Mutations in a nanobody designed against a DUF4177 domain-containing protein

The target is a DUF4177 domain-containing protein from Chloroflexota, with the sequence: MTKWEYMYAKAYKEKIEEINGKDVGVFKPQGFLGGIMEGQPEVSEFLEKSGQDGWEVVGICPASEGASYWRLILKRPIS

The starting nanobody, numbered sequentially like the target, is: QVQLVESGGGLVQAGDSLRVSCAGSGFTFKEYSMGWFRQAPGKEREFVASINLYFVINYADSVRGRFTISRDNAESMMYLQMNSLKPEDTAVYYCAAWRGLTLSRDRLSEVNYWGQGTQVTVSS

Modelled complex:
Amino acid sequence: MTKWEYMYAKAYKEKIEEINGKDVGVFKPQGFLGGIMEGQPEVSEFLEKSGQDGWEVVGICPASEGASYWRLILKRPIS
Amino acid sequence: QVQLVESGGGLVQAGDSLRVSCAGSGFTFKEYSMGWFRQAPGKEREFVASINLYFVINYADSVRGRFTISRDNAESMMYLQMNSLKPEDTAVYYCAAWRGLTLSRDRLSEVNYWGQGTQVTVSS
């Protein structure tokens, strides 16, 4: 019997910001004025890795947060 | 050769804190999702906490607010800070690594690597 699980992602432009309502990545400060964001994928990288884990995109939509925000809905079978 | 090695377990009193660690070697740590599971005598291994490769964190309801998971990819380490420990937290704690973004209870066979476990005992 196939059942489905879902993943909801929010993106800003080409970067994934949230997965299932939780922030993606961690900011690592480097020096006084800068730092790096570790663990925040671009949408293309996210889709490639999600596909390898059996996820299929089933929808996208604009997000209400503003012009460059959008959401992705993915599903995969529960095994 | 892949290894996950837990450390930091021990005997503590109820209400105490304890930090357990998991050292990974033999694989590209940052490309894996990581998690903690525990097993008490006579019980099935149960999920405690996870931190995936994108730093998305999940906790079992029984530990939420008391336990904190973290990872340091530069040092290939994962940690579990356990505060306000209770006797029911007594178990062998295992670290786990898998390539997927999530690991449901029904998909434990997808764990690529398990550690040997570290005993945590909480006395009243």

All structures and binding changes described here are computational predictions, not laboratory measurements.

The first variant pairs F55→L with R107→D and is predicted to be a large loss for binding. In the starting binder, F55 of CDR2 lies against target G25, V26, E38 and G39, while R107 of CDR3 forms a salt bridge with target E5 and a hydrogen bond to the backbone of target P77. The variant has no reliable placement on the target. Losing the flat ring or bringing an acid toward E5 could each be responsible, and the starting design remains the running best.

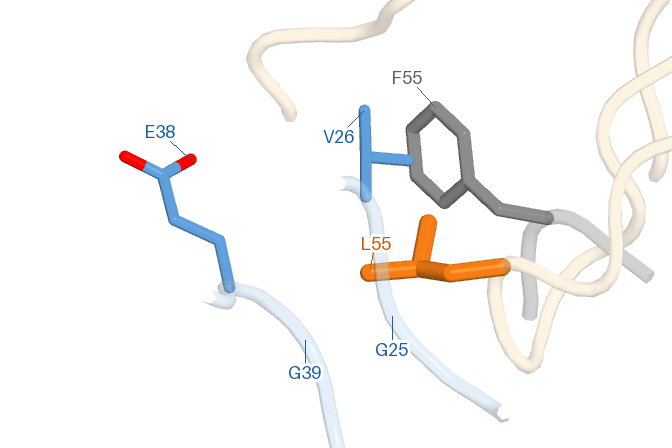
F55→L near target G25, V26, E38 and G39, with the old side chain in gray, the new one in orange and target residues in blue. The close-ups each come from a single predicted structure, whose polar contacts are dashed; the description keeps to bonds found in a majority of the models.

Following G100→Q and L101→D in CDR3, the target is expected to be bound far less well than by the running best. Binder G100 only grazes target D53, but L101 rests on target M7, F46 and S50, and its backbone hydrogen-bonds to D53. No dependable complex emerges. Aspartate seems ill suited to a largely nonpolar patch bordered by an acid, although the added bulk of glutamine may also contribute.

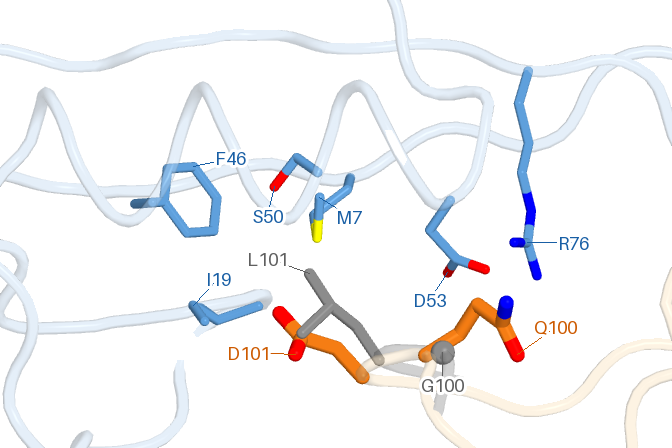
L101→D and G100→Q, overlaid on the earlier pose, near target M7, F46, S50 and D53.

For F55→S with R107→Q, predicted binding is much lower, and the binder's position becomes uncertain. Serine is too small to cover the target surface around G25 and V26 as phenylalanine does, and glutamine has no charge to pair with target E5. Either deficit could matter.

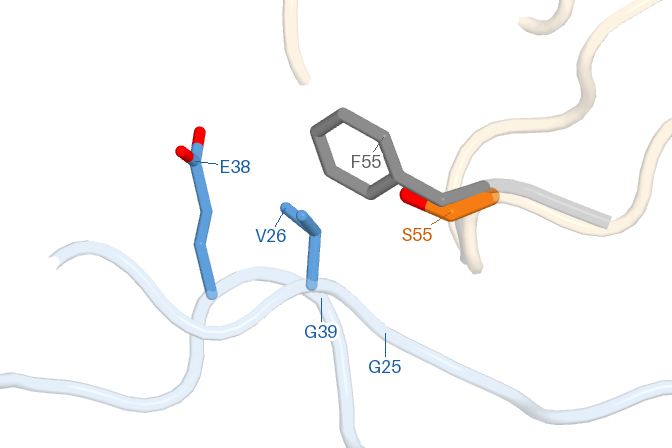
F55→S, overlaid on the earlier pose, near target G25, V26, E38 and G39.

In terms of modelled binding, the Y54→T variant is severely impaired. This CDR2 tyrosine nestles among target I19, V24, P41 and F46 and makes a backbone-to-backbone hydrogen bond with target G25. Threonine could in principle keep that bond, yet no convincing binding mode remains. The large ring therefore appears necessary to fill this hydrophobic site.

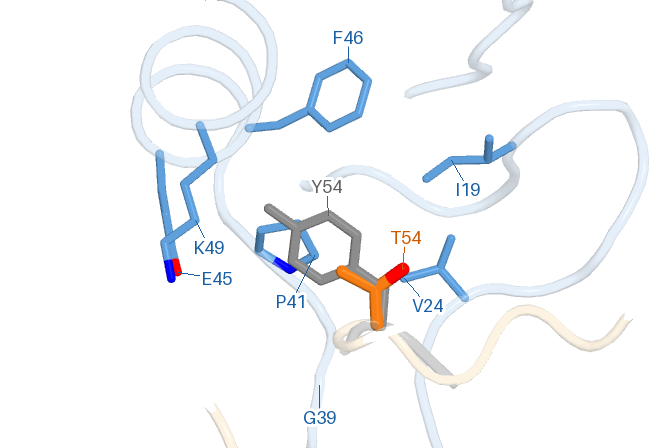
Y54→T, overlaid on the earlier pose, near target I19, V24, P41 and F46.

For the L53→H variant, the predicted affinity declines sharply. Binder L53, also in CDR2, makes only glancing contact with target G39 and K49, but with histidine the complex cannot be placed reliably. Such light contacts do not explain so large an effect. A polar ring may disturb the loop that presents binder Y54 and F55.

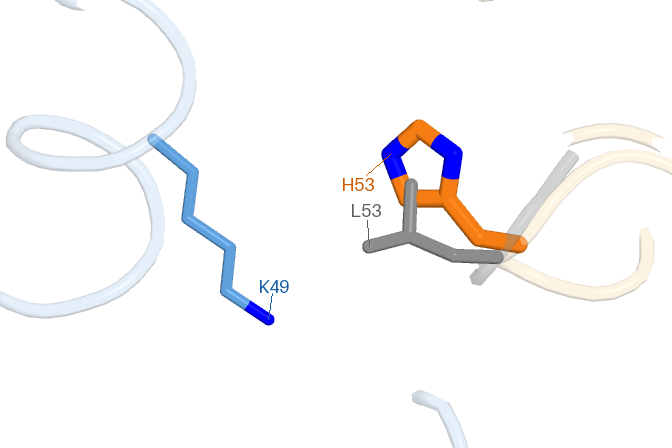
L53→H beside target K49.

With F55→H introduced, the computed affinity of the binder falls, though less steeply than in the preceding variants. The phenylalanine's fit against target G25, V26, E38 and G39 gives way to an uncertain pose. Histidine keeps a flat ring but is smaller and more polar, which suggests that the site values hydrophobic area as well as shape.

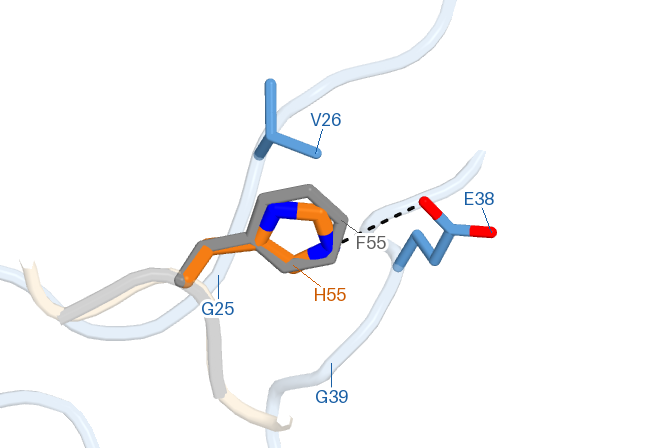
F55→H near target G25, V26, E38 and G39.

The combination of V56→L and L101→I is a predicted gain for binding. In CDR2, V56 touches target K22 and V24, whereas the longer leucine lies on I19 and V24. In CDR3, isoleucine keeps the contacts with target M7, F46 and S50 and the backbone bond to D53, and also reaches K49. Both mutations plausibly refine nonpolar packing, but their contributions cannot be separated. Both are carried forward in the new running best.

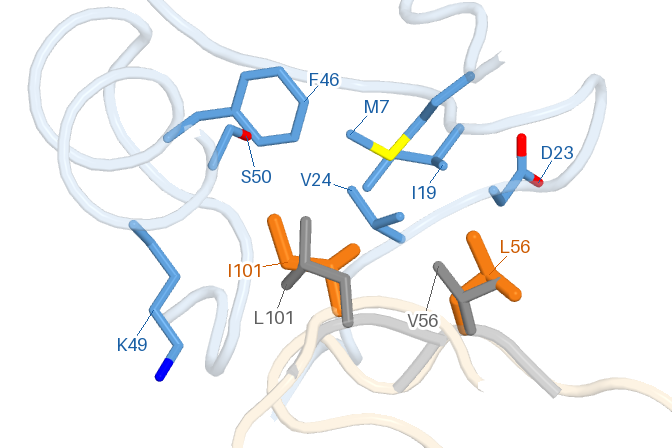
L101→I and V56→L among target M7, I19, V24, F46, K49 and S50.

Following L53→P and T102→S, the target is expected to be bound about as well as by the running best. Proline skims target G39 and K49 much as leucine does. In CDR3, serine gives up the hydrogen bond from T102 to target R76, while binder E31 gains a backbone bond to target K49. The T102 bond seems dispensable here, or is offset by such small shifts. Neither mutation is kept.

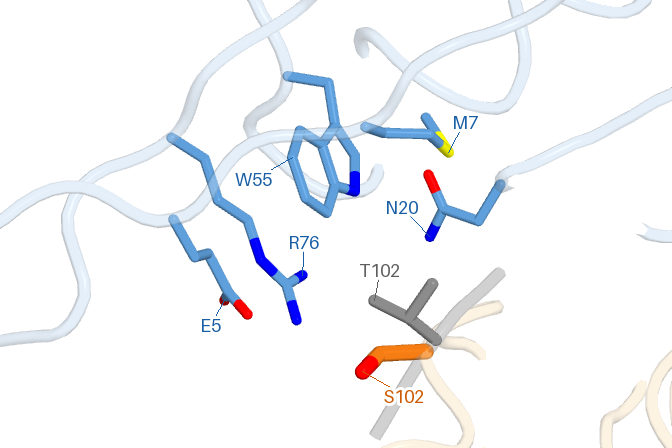
T102→S near target E5, W55 and R76.

For F55→N with E110→M, computed binding is far lower, with no trustworthy pose. Binder E110 in CDR3 lies only at the fringe of target R76 in this design, whereas F55 covers target G25, V26, E38 and G39. The small, polar asparagine is thus the likelier cause, though this pair alone cannot establish that.

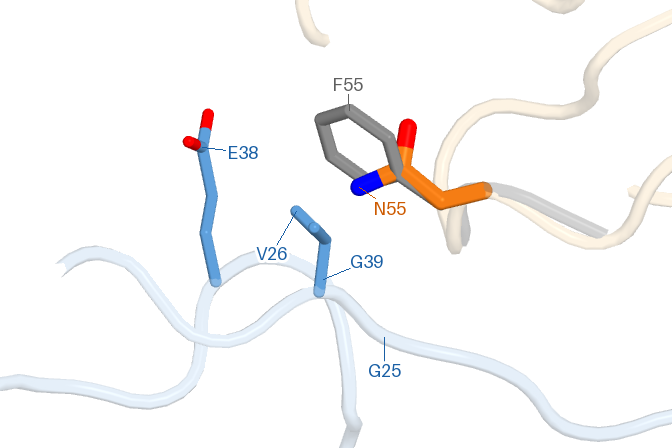
F55→N, overlaid on the earlier pose, near target G25, V26, E38 and G39.

As to binding, the variant carrying F55→L and S104→D is predicted to be strongly impaired. It again lacks a well-defined place on the target. Leucine is hydrophobic but cannot offer the flat face that phenylalanine lays over target G25 and G39. Binder S104 in CDR3 just brushes target E5, so an aspartate there could also add repulsion.

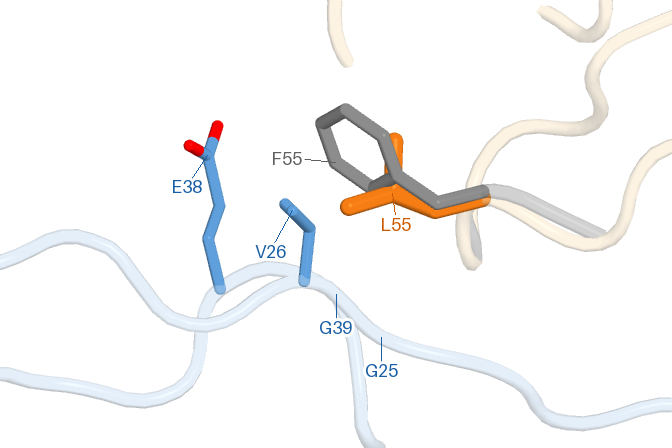
F55→L, overlaid on the earlier pose, near target G25, V26, E38 and G39.

For the variant with Y54→R and I101→T, the modelled affinity drops steeply, and no credible complex is found. Arginine brings charge to the site that tyrosine fills among target I19, V24, G39, P41 and F46. Threonine is branched like isoleucine but offers less nonpolar surface to target M7 and F46. Both hydrophobic anchors are probably weakened together.

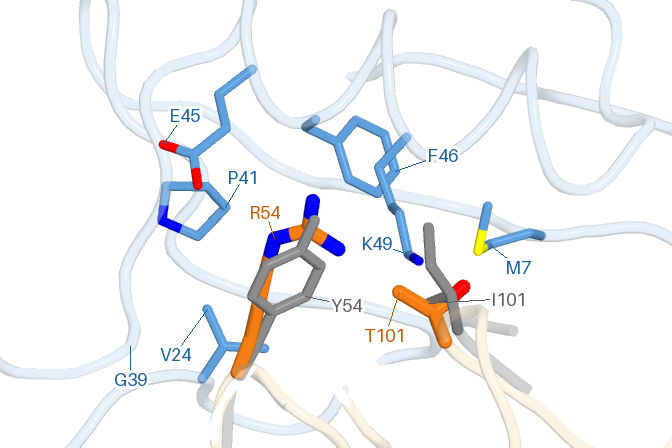
Y54→R and I101→T, overlaid on the earlier pose, near target M7, V24, P41 and F46.

With L53→I and F55→H introduced, the predicted affinity falls. Here the binder keeps a defined pose, with I53 settling against target K49. Histidine stays on target G25 and V26 and hydrogen-bonds to E38, but no longer packs against E38 or G39. In keeping with the result for F55→H alone, the polar bond appears not to repay the lost packing.

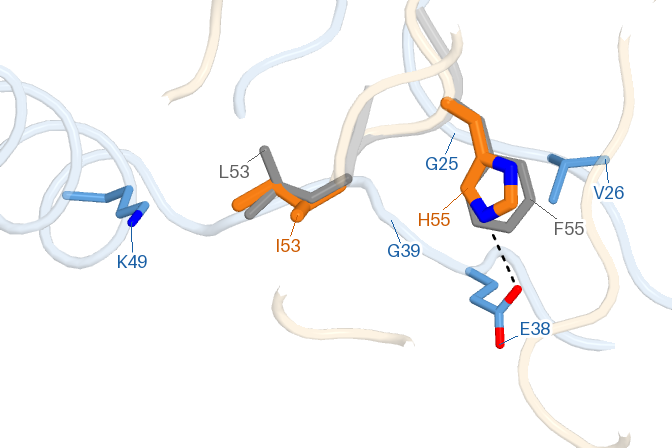
F55→H and L53→I near target G25, V26, E38, G39 and K49.

On its own, F55→N is a large predicted loss for binding. Without the ring over target G25, V26, E38 and G39, the binder has no settled position. This mutation is therefore enough to account for the earlier result with E110→M. Glycines leave the target's backbone exposed, and a broad aromatic face probably covers it better than a short amide can.

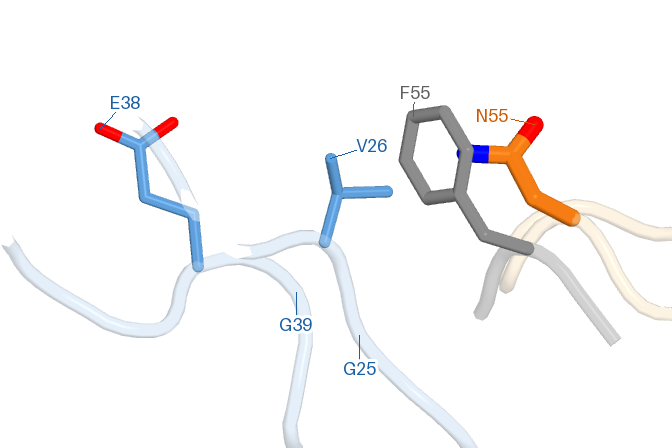
F55→N near target G25, V26, E38 and G39.

Following W98→R and R105→G in CDR3, the target is expected to be bound better than by the running best. Binder W98 has no consistent contact with the target, whereas arginine forms a salt bridge with target D53, despite lying near the positive target R76. Position 105 stays clear of the target before and after. Elsewhere, binder L56 reaches target K22 and R107 reaches target I78, while I101 leaves target F46 and R99 moves away from target K49. The salt bridge is the most evident explanation, but glycine may also help the loop rearrange. Both mutations enter the running best.

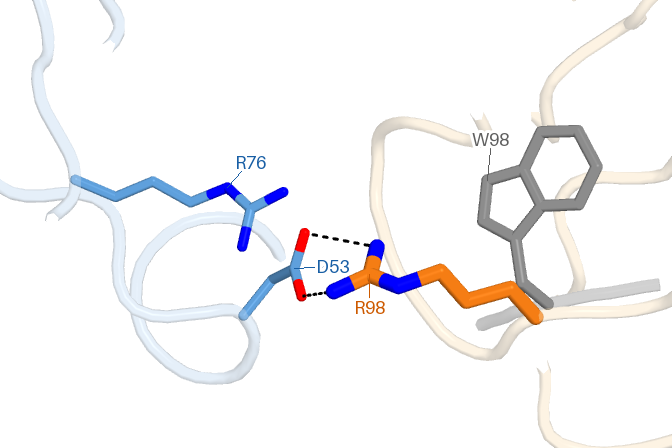
W98→R near target D53 and R76.

For R98→N with I101→V, predicted binding is much lower. Asparagine makes no lasting contact, so the salt bridge to target D53 disappears. The shorter valine retains target M7, K49 and the backbone bond to D53 but loses S50. Binder R99 also returns to the vicinity of the like-charged target K49. The result fits a role for both the charge at 98 and the side-chain size at 101, without distinguishing them.

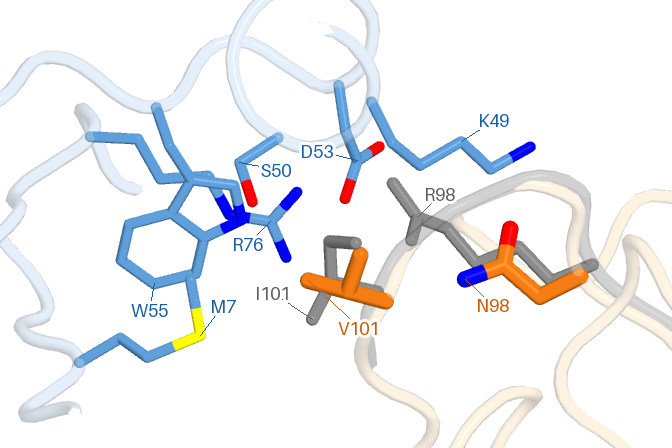
I101→V and R98→N near target M7, K49, S50 and D53.

In modelled binding, the variant with T102→Y and E110→V is heavily impaired. In the running best, binder T102 hydrogen-bonds to target R76, and E110 now forms a salt bridge with it. Neither replacement engages the target. Binder L103 gains packing on target M7 and W55, but R107 loses its bond to the target P77 backbone and I101 slips off target K49. Since the earlier T102→S variant tolerates losing the hydrogen bond, the bulk of tyrosine or the missing salt bridge is the more likely cause.

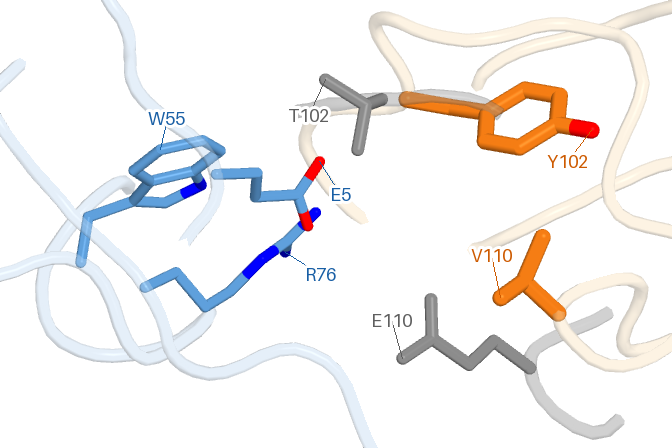
T102→Y and E110→V near target E5, W55 and R76.

For the variant combining F55→N and R98→G, the computed affinity declines markedly, and the pose becomes unreliable. These mutations remove the ring lying on target G25 and V26 and the salt bridge to target D53. Because F55→N alone has a similar effect in an earlier design, little can be inferred about the glycine.

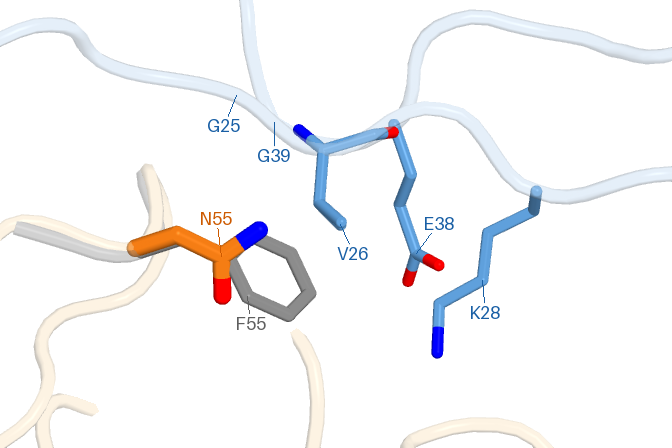
F55→N, overlaid on the earlier pose, near target G25, V26, E38 and G39.

With R99→N introduced, the predicted affinity of the binder rises. This CDR3 arginine makes only marginal contact with target D53, whereas asparagine hydrogen-bonds to target K49. Binder E31 also gains a backbone bond to K49, and binder L53 packs against it. A neutral hydrogen-bond acceptor probably suits the lysine better than a second positive charge does, allowing the neighboring loops to close around it. The mutation joins the running best.

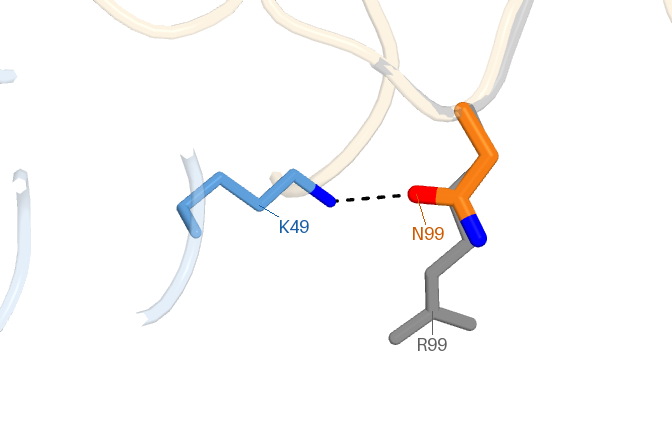
R99→N beside target K49.

The CDR1 mutation E31→D makes essentially no predicted difference to binding. Both residues hydrogen-bond to target K49 through their backbone, which may be why shortening the side chain matters little. Binder L56 picks up contact with target V24 without evident benefit, and E31 is retained.

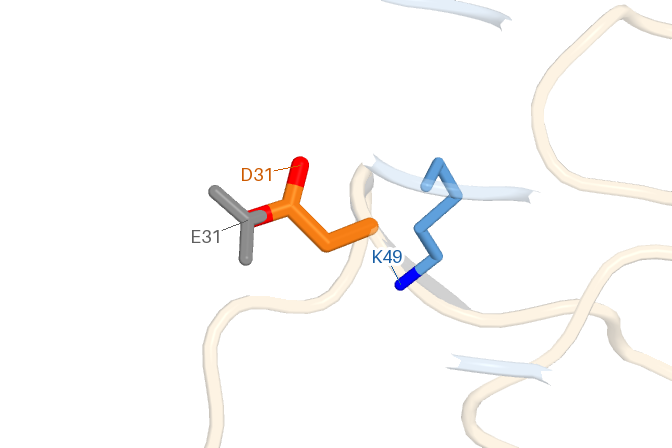
E31→D beside target K49.

The best design overall carries V56→L, W98→R, R99→N, L101→I and R105→G. It has a confidently modelled interface and is predicted to bind far better than the starting nanobody. Its sequence is: QVQLVESGGGLVQAGDSLRVSCAGSGFTFKEYSMGWFRQAPGKEREFVASINLYFLINYADSVRGRFTISRDNAESMMYLQMNSLKPEDTAVYYCAARNGITLSGDRLSEVNYWGQGTQVTVSS

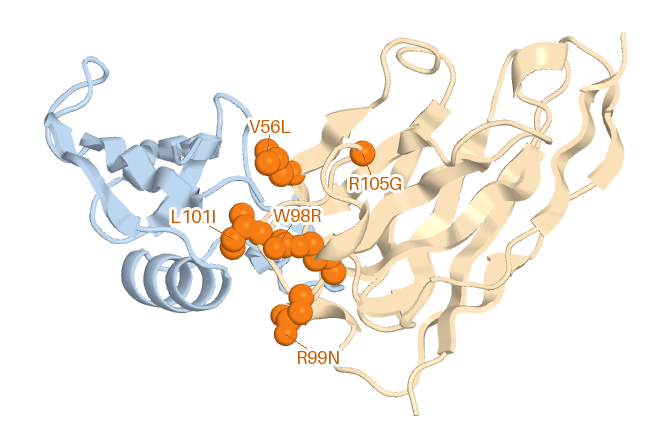
The final complex, with the target in pale blue, the binder in pale orange and side chains that differ from the start as orange spheres.

Against this target, the predictions favor an aromatic pair in CDR2, with binder Y54 filling the site formed by target I19, V24, P41 and F46, and binder F55 covering target G25, V26, E38 and G39. They also favor sizeable aliphatic side chains at binder positions 56 and 101, with leucine against target I19 and K22 and isoleucine against target M7, K49 and S50, although these two are supported only as a pair.

Around this packing, the favored design matches the target's charges. Binder R98 pairs with target D53, binder R107 with target E5 and binder E110 with target R76, while the neutral binder N99 hydrogen-bonds to target K49. Of these, only N99 has its benefit shown by a single mutation. Binder I57 and N58, which bond to target K22, and N73, which bonds to target E38, are untested.

The predictions argue against small or charged residues at binder position 54, any of the tested replacements for F55, and histidine at 53. With less certainty, because the mutations come in pairs, they also disfavor shorter or polar residues at 101, a bulky residue at 102 and removal of the charges at 98, 107 and 110. Aspartate at 31, and proline at 53 together with serine at 102, are tolerated without predicted gain.